The binder covers a largely greasy face of its target, a cytochrome c domain-containing protein from Oceanospirillales; the sequence below may be only one domain of it. Tryptophans, prolines and histidines line this face, with small residues between them and a few charged ones at the rim. The binder is a 63-residue miniprotein that lays its first and third helices and its C-terminal loop across it.

Target sequence: MLRKATVLLLAISLLQACSDQFDPWRQDSDTGRWYSKEQVELGAKVYQANCAVCHGSNAEATPEWIKPDANGLYPPPPLNGTAHAWHHPFPILKKTIEEGSAGRMPAWKGKLSEQEVESVIAWFQSLWPDRGYQLWQQRHKK

Starting binder sequence: QRVRLSRQQYRRMMRLARNVGVDYELYQRFMEEYERNGEVDDEVFVEMLEALDRLLEPRYDPI

Predicted starting complex, target first:
């Protein structure tokens, strides 16, 4: 009886430990990238409901996104793999969504779950050309 | 390898390239390759992304 209970507790602990780590080099069998198809699908819904109003429905931003406004604040940047966002490793992308930035990007921690935040990242990265995605992977320690 | 871009991705990259002053020969090559069939050589794409990033750094606060 004690042996069966001990094995169950160890199995639960191993499952929890495995779920806590992000690996940018992971290759999902369906996408070939770190994310699953299900994360892309959830991310699309969450993005359109919460992010598209600022970043554009195709994560394209505005043409003038590098020009600050009268208060010195920048418009939302593109997330579609054409500039900037590709050089931020996953922890920075996630932290930026969770904490926001002063003046323009709201903090999403407590409003979106961790699963929803990660799924949004999966969705906009799904727009990235493979070569841009590979450059992004190289921003992480191997 | 070739990198395929949507028309919208291409137009955003080209507008940014003009605004930050990417080297003329790189700009021309990127444009000429894309206008053929919506694709750009892998190394030209990397060179453009890195040039855009380098030229943005002194001007833009990241997200």
């Amino acid at each position: 009886m004690l042996r069966k209970a001990t094995v169950l507790l160890l199995a639960i602990s191993l499952l929890q430990a495995c779920s806590d780590q992000f690996d940018p080099w992971r290759q999902d069998s369906d996408t070939g990238r770190w994310y699953s198809k299900e994360q892309v699908e959830l991310g699309a819904k969450v993005y359109q409901a919460n992010c598209a109003v600022c970043h554009g429905s195709n994560a394209e931003a505005t043409p003038e996104w590098i020009k600050p406004d009268a208060n010195g604040l920048y418009p939302p940047p593109p997330l579609n793999g054409t500039a900037h966002a590709w050089h931020h490793p996953f922890p920075i992308l996630k932290k930026t969504i969770e904490e926001g930035s002063a003046g323009r990007m709201p903090a999403w921690k407590g409003k979106l779950s961790e699963q929803e935040v990660e799924s949004v990242i999966a969705w906009f990265q799904s727009l990235w050309p493979d070569r841009g995605y590979q450059l992004w992977q190289q921003r992480h320690k191997k | 390898q070739r990198v395929r871009l949507s028309r919208q991705q291409y137009r955003r990259m080209m507008r940014l390239a003009r605004n930050v002053g990417v080297d003329y020969e790189l700009y021309q090559r990127f444009m000429e390759e894309y206008e053929r069939n919506g694709e750009v050589d892998d190394e030209v794409f990397v060179e453009m992304l890195e040039a855009l990033d380098r030229l943005l750094e002194p001007r833009y606060d990241p997200i």

In the starting model, binder helix 1 ran along target residues E60 to I66 and reached N80 and T82. Helix 3 covered W86, P129, R131 and L135, and the final loop reached Y74, H88 and T96. Each variant below was built on the best design so far, and its mutations were carried forward only if it was predicted to bind better. All structures and effects here are computed; none has been tested at the bench.

## F45E with L52T

Both mutations sat on binder helix 3. F45 lay against target P129 and R131, while L52 only grazed T82. Under F45E and L52T, affinity for the target was predicted to go down, by a wide margin, so neither mutation was kept. The model gave no reliable placement for either new side chain. A likely reason is that E45 put a charge where a greasy ring had been, though the pair was never separated.

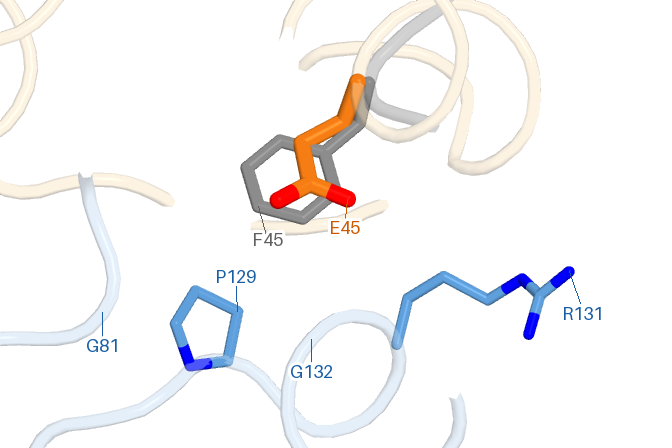
F45E laid onto the earlier design's pose, with the old side chain in gray, the new one in orange and target residues G81, P129, R131 and G132 in blue. Here and below, any dashes link polar atoms that lie close in one sampled model; the text goes by what most predictions agree on, which may be fewer bonds.

## R12Y with V20L

Both positions were on helix 1. R12 hydrogen-bonded to the backbone of target E60 and A61 and leaned on P63; V20 made slight contact with I66. Carrying R12Y and V20L, the binder was predicted to bind the target far less readily, and the earlier design stood. Y12 kept a hydrogen bond to the E60 backbone but lost those to A61 and the contact with P63. L20 touched I66 as lightly as before, so the lost contacts of R12 are the likelier cause.

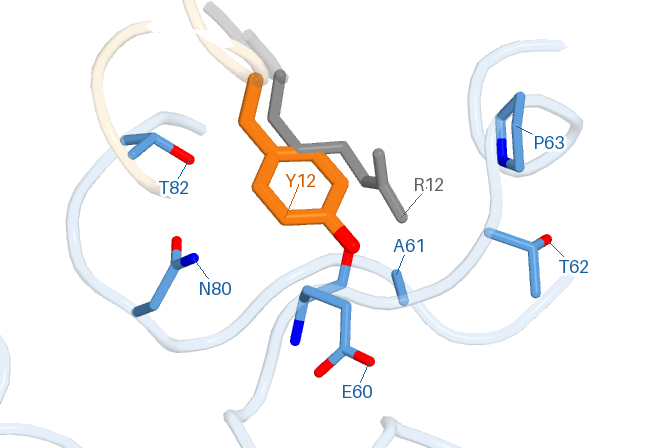
R12Y on binder helix 1, near target residues E60, A61, T62, P63, N80 and T82.

## R12Q with L52F

Position 12 was changed again, this time to a shorter, uncharged side chain, and L52, still grazing T82, became a larger aromatic. Once the R12Q and L52F variant was considered, binding was expected to increase relative to the running best. It became the best design so far, and both mutations were carried forward. Q12 hydrogen-bonded to the E60 backbone and to N80, and F52 settled on T82. Glutamine's polar side chain probably suited this polar patch, but the two mutations share the credit.

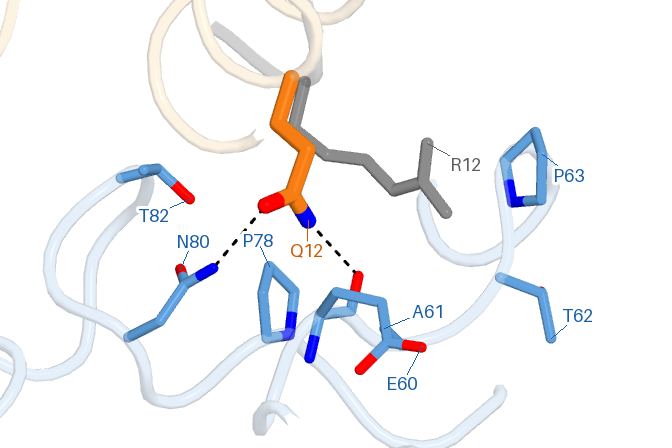
R12Q on binder helix 1, with target residues E60, A61, T62, P63, P78, N80 and T82.

## M13H with L16T

Here two greasy helix 1 residues became more polar. M13 rested on target T82, and L16 on W65, I66 and A83. Under M13H and L16T, affinity for the target was predicted to go down, and the mutations were dropped. H13 still met T82, and T16 still met W65 and I66 but no longer A83. Threonine is smaller and more polar than leucine, so it probably filled this greasy pocket less well. F45 also lost its contacts with P129 and R131.

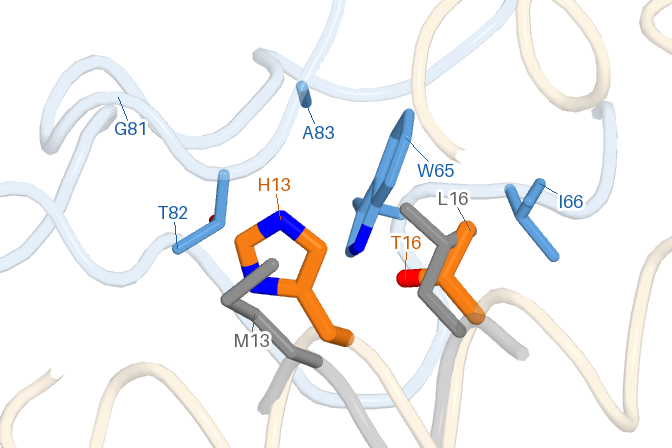
M13H and L16T on binder helix 1, facing target residues W65, I66, G81, T82 and A83.

## Q8L with F45R

Q8, on helix 1, lay against target E60. F45, on helix 3, still covered P129 and R131. With Q8L and F45R in place, the binder was predicted to bind the target far less readily, and the best design so far was unchanged. Neither new side chain had a trustworthy position in the model. R45 would have brought a positive charge close to the target's own R131, and, like E45 earlier, it replaced a greasy ring with a charge. Q8L may have contributed too.

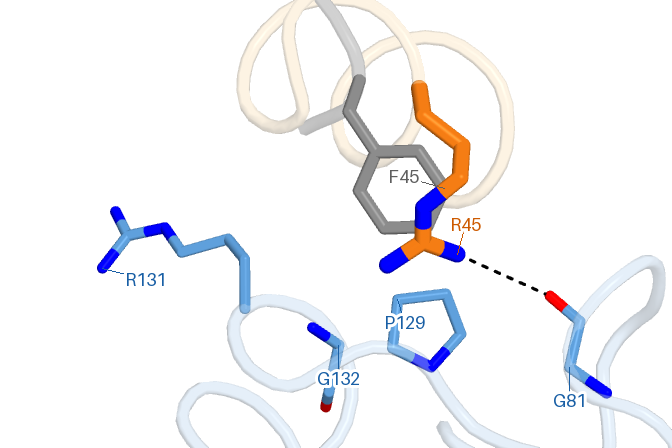
F45R on binder helix 3, near target residues G81, P129, R131 and G132.

## D42L with L49H

Both residues were on helix 3. D42 touched target R131, and L49 sat on W86 and L135. Once the D42L and L49H variant was considered, binding was expected to decrease relative to the running best, which therefore stayed in place. H49 actually gained contacts, among them T82, A83 and a hydrogen bond to H87, so its own list does not explain the drop. L42, however, had only slight contact with R131, and losing a negative charge beside that arginine may have cost something.

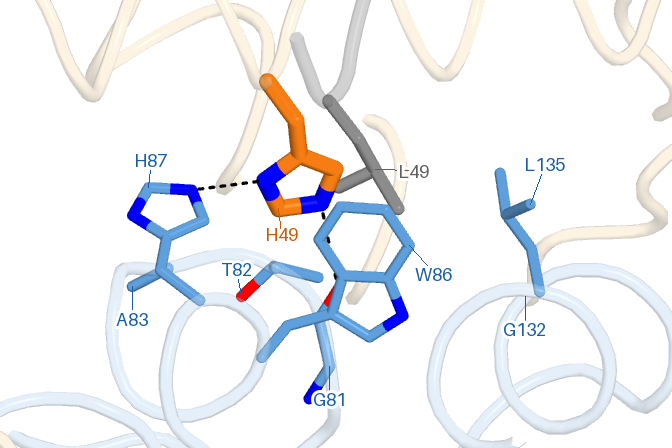
L49H on binder helix 3, among target residues G81, T82, A83, W86, H87, G132 and L135.

## F52L with I63L

F52 covered target T82. I63, in the C-terminal loop, was buried among L79, L93, T96, I97 and F124. Under F52L and I63L, affinity for the target was predicted to go down, and neither mutation was kept. L52 merely skimmed T82, while L63 kept L79, T96 and I97, lost L93 and F124, and picked up M105. Leucine is as greasy as isoleucine but differently branched, so a poorer fit in the pocket is possible.

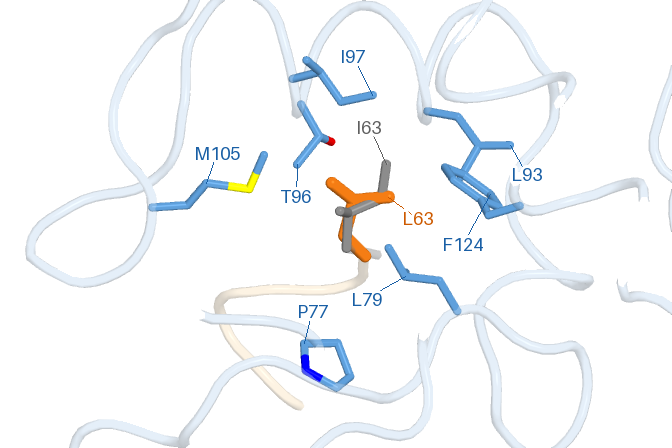
I63L in the binder's C-terminal loop, with target residues P77, L79, L93, T96, I97, M105 and F124.

## F45M with Y60F

F45 still lay on target P129 and R131, and Y60, in the C-terminal loop, on Y74. Carrying F45M and Y60F, the binder was predicted to bind the target far less readily, and the best design so far held its place. M45 kept R131 but lost P129, and F60 had no lasting contact with the target. Methionine is greasy but has no ring, which hints that greasiness alone was not enough at position 45. The loss of tyrosine's hydroxyl could equally have mattered.

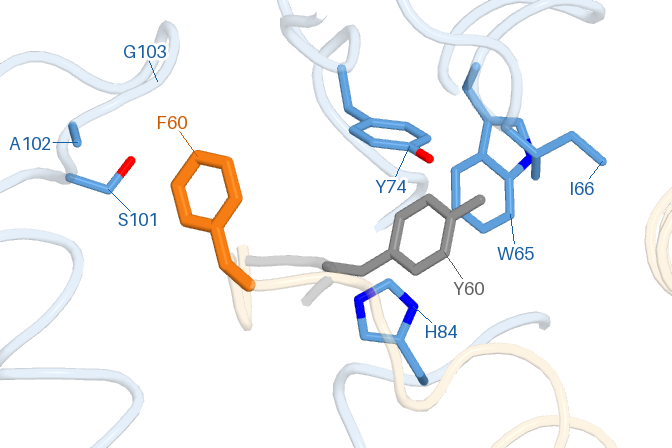
Y60F in the C-terminal loop, near target residues W65, I66, Y74, H84, S101, A102 and G103.

## N19D with I63R

N19, on helix 1, lay against target I66; I63 filled the same greasy pocket as before. Once the N19D and I63R variant was considered, binding was expected to decrease relative to the running best, and the mutations went no further. D19 still touched I66, but R63 left the pocket and met only P77. A charged side chain is poorly suited to such greasy surroundings, which probably explains much of the loss.

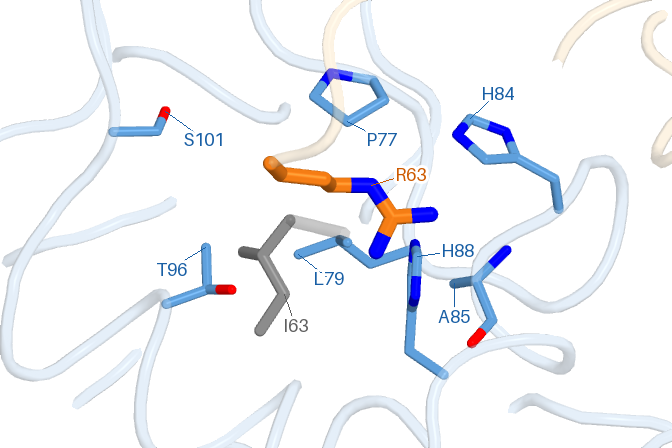
I63R with the old binder laid onto the new pose, near target residues P77, L79, H84, A85, H88, T96 and S101.

## F52S with D53Y

These neighbors sat on helix 3. F52 covered target T82, while D53 touched W86 and H87 and hydrogen-bonded to H87. Under F52S and D53Y, affinity for the target was predicted to go up. This became the new best design so far, with both mutations carried forward. S52 touched nothing lastingly, whereas Y53 lay on H84 and H87, where its ring may suit the histidines. The whole pose also shifted: F45 left P129 and R131, and N19 gained a hydrogen bond to the I66 backbone. The gain therefore cannot be pinned on one mutation.

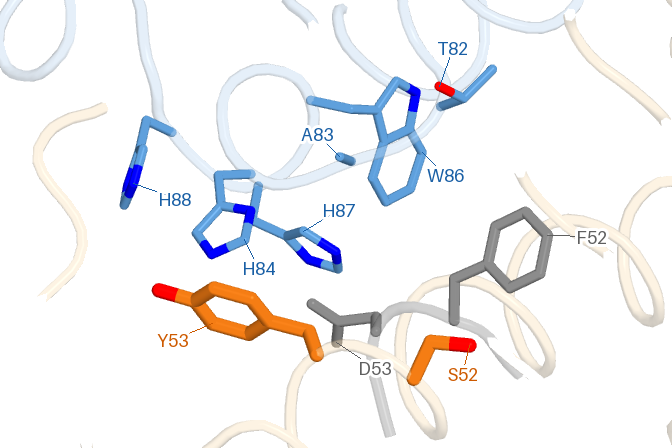
F52S and D53Y on binder helix 3, with target residues T82, A83, H84, W86, H87 and H88.

## R15H with L49M

In the shifted pose, R15 on helix 1 hydrogen-bonded to the backbone of target P63, formed a salt bridge with E64 and touched I66. L49 covered T82 and W86, and its own backbone hydrogen-bonded to H87. Carrying R15H and L49M, the binder was predicted to bind the target about as before, so the best design so far was left alone. H15 kept the P63 hydrogen bond without the salt bridge, and M49 lay on W86 and L135. Methionine is also greasy, which may be why the swap was tolerated.

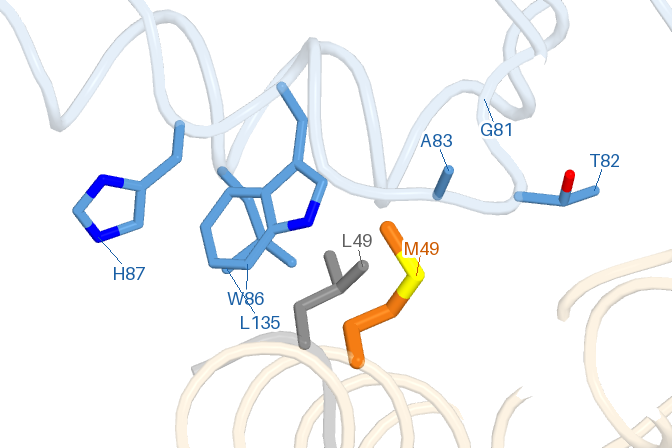
L49M on binder helix 3, near target residues G81, T82, A83, W86, H87 and L135.

## R15H with N19A

R15H returned, now paired with a change at N19, which hydrogen-bonded to the backbone of target I66 and rested on that residue. Once the R15H and N19A variant was considered, binding was expected to stay level with the running best, and neither mutation was adopted. H15 again kept its hydrogen bond to P63, and A19 still touched I66 without its hydrogen bond. The E64 salt bridge and the N19 hydrogen bond thus seem to add little, perhaps because both lie near water.

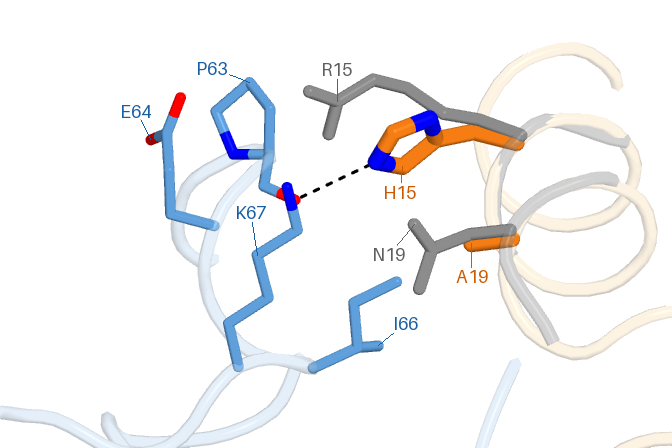
R15H and N19A on binder helix 1, with target residues P63, E64, I66 and K67.

## Q9L with L55Y

Q9, on helix 1, hydrogen-bonded to the backbone of target N80 and L127 and touched T82 and P129. L55, on helix 3, had no lasting contact with the target. Under Q9L and L55Y, affinity for the target was predicted to go down, and the variant was set aside. L9 still lay on N80, T82 and P129, but leucine cannot make side-chain hydrogen bonds, so both were gone. That is the likelier cause, since Y55 also had no steady contact.

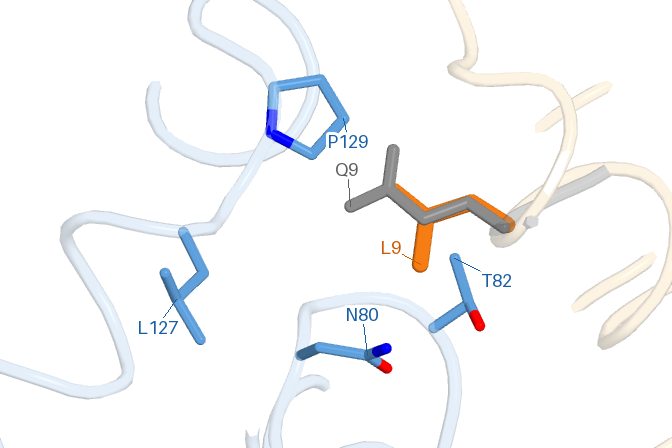
Q9L on binder helix 1, facing target residues N80, T82, L127 and P129.

## F45Y with D61Q

F45 now sat among target W86, G132 and L135, and D61, in the C-terminal loop, skimmed H84 and S101. Carrying F45Y and D61Q, the binder was predicted to bind the target much as before, and the best design so far stayed put. Y45 kept all three contacts and added a hydrogen bond to the G81 backbone; Q61 had no steady contact. Keeping the aromatic ring probably preserved the fit, though I63 lost L79 and I97.

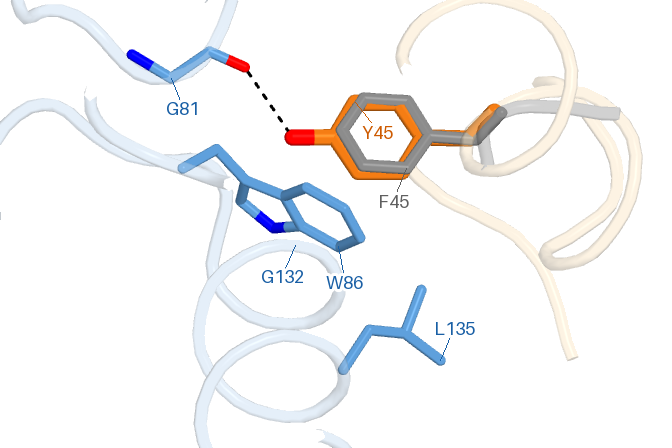
F45Y on binder helix 3, near target residues G81, W86, G132 and L135.

## L49E with L56V

L49 covered target T82 and W86, and L56, further along helix 3, covered W65 and Y74. Once the L49E and L56V variant was considered, binding was expected to decrease sharply relative to the running best, so the mutations were rejected. The model placed neither new side chain with confidence. A charge at position 49 would sit badly against this greasy surface, though the trimmed side chain at 56 may share the blame.

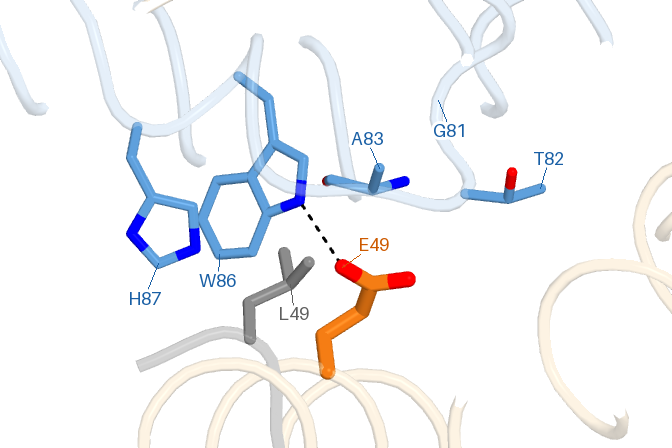
L49E on binder helix 3, with target residues G81, T82, A83, W86 and H87.

## Q1E with L16I

Q1, at the binder's start, made faint contact with target R131, and L16 lay on W65 and I66. Under Q1E and L16I, affinity for the target was predicted to hold steady, and the mutations were not carried forward. E1 had no steady contact. I16 kept W65, left I66 and met T82 and A83. One greasy side chain replaced another of equal size, which probably explains the tolerance.

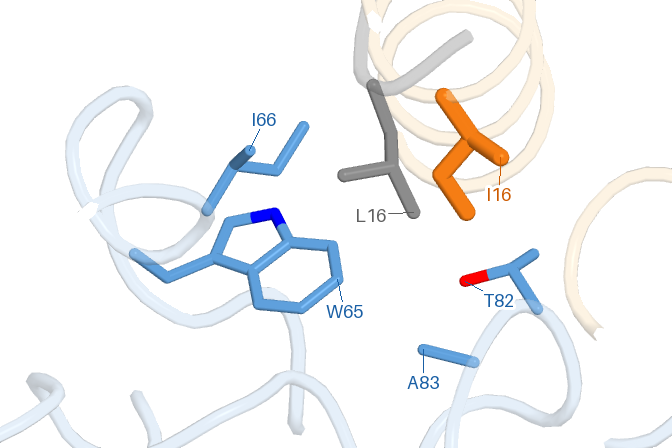
L16I on binder helix 1, near target residues W65, I66, T82 and A83.

## The best design overall

The best design overall was the one carrying R12Q, L52S (reached by way of F52) and D53Y. It was predicted to bind far better than the starting binder.

Final binder sequence: QRVRLSRQQYRQMMRLARNVGVDYELYQRFMEEYERNGEVDDEVFVEMLEASYRLLEPRYDPI

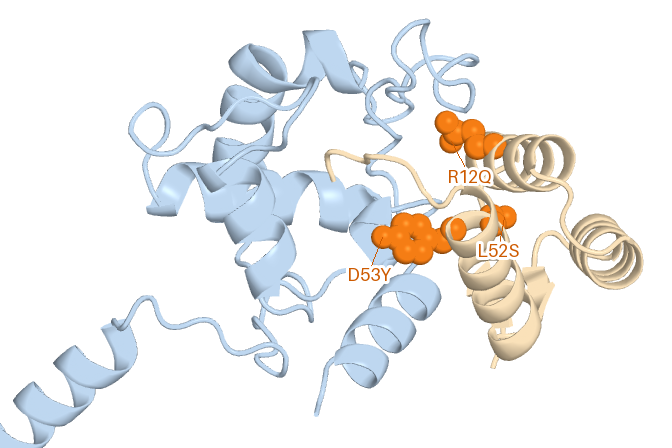
The whole final complex, with the target in pale blue, the binder in pale orange and the side chains that differ from the start as orange spheres.

## What this target wants from a binder

The predictions favored greasy side chains at the core of the interface. At position 45 they favored an aromatic ring: tyrosine was tolerated, while variants with glutamate, arginine or methionine fell far behind. Position 49, over W86, accepted methionine, but variants with histidine or glutamate did worse. Position 16, by W65, accepted isoleucine, while threonine appeared in a weaker pair. In the pocket around L79, T96 and I97, isoleucine at 63 was favored over leucine and, more understandably, arginine.

Polar side chains were favored where they met the target's backbone. Q9 and Q12 did this in the final model, and Q12 appeared in a better variant where Y12 had appeared in a much worse one. Positions 15 and 19 looked more forgiving. Y53, beside H84 and H87, came with a gain shared with S52 and a shifted pose.

What the predictions warn against most is charge in the greasy core. They also caution against counting contacts: some variants gained hydrogen bonds or salt bridges and were still predicted to bind worse. Since every variant paired two mutations, these lessons are leads to test one at a time.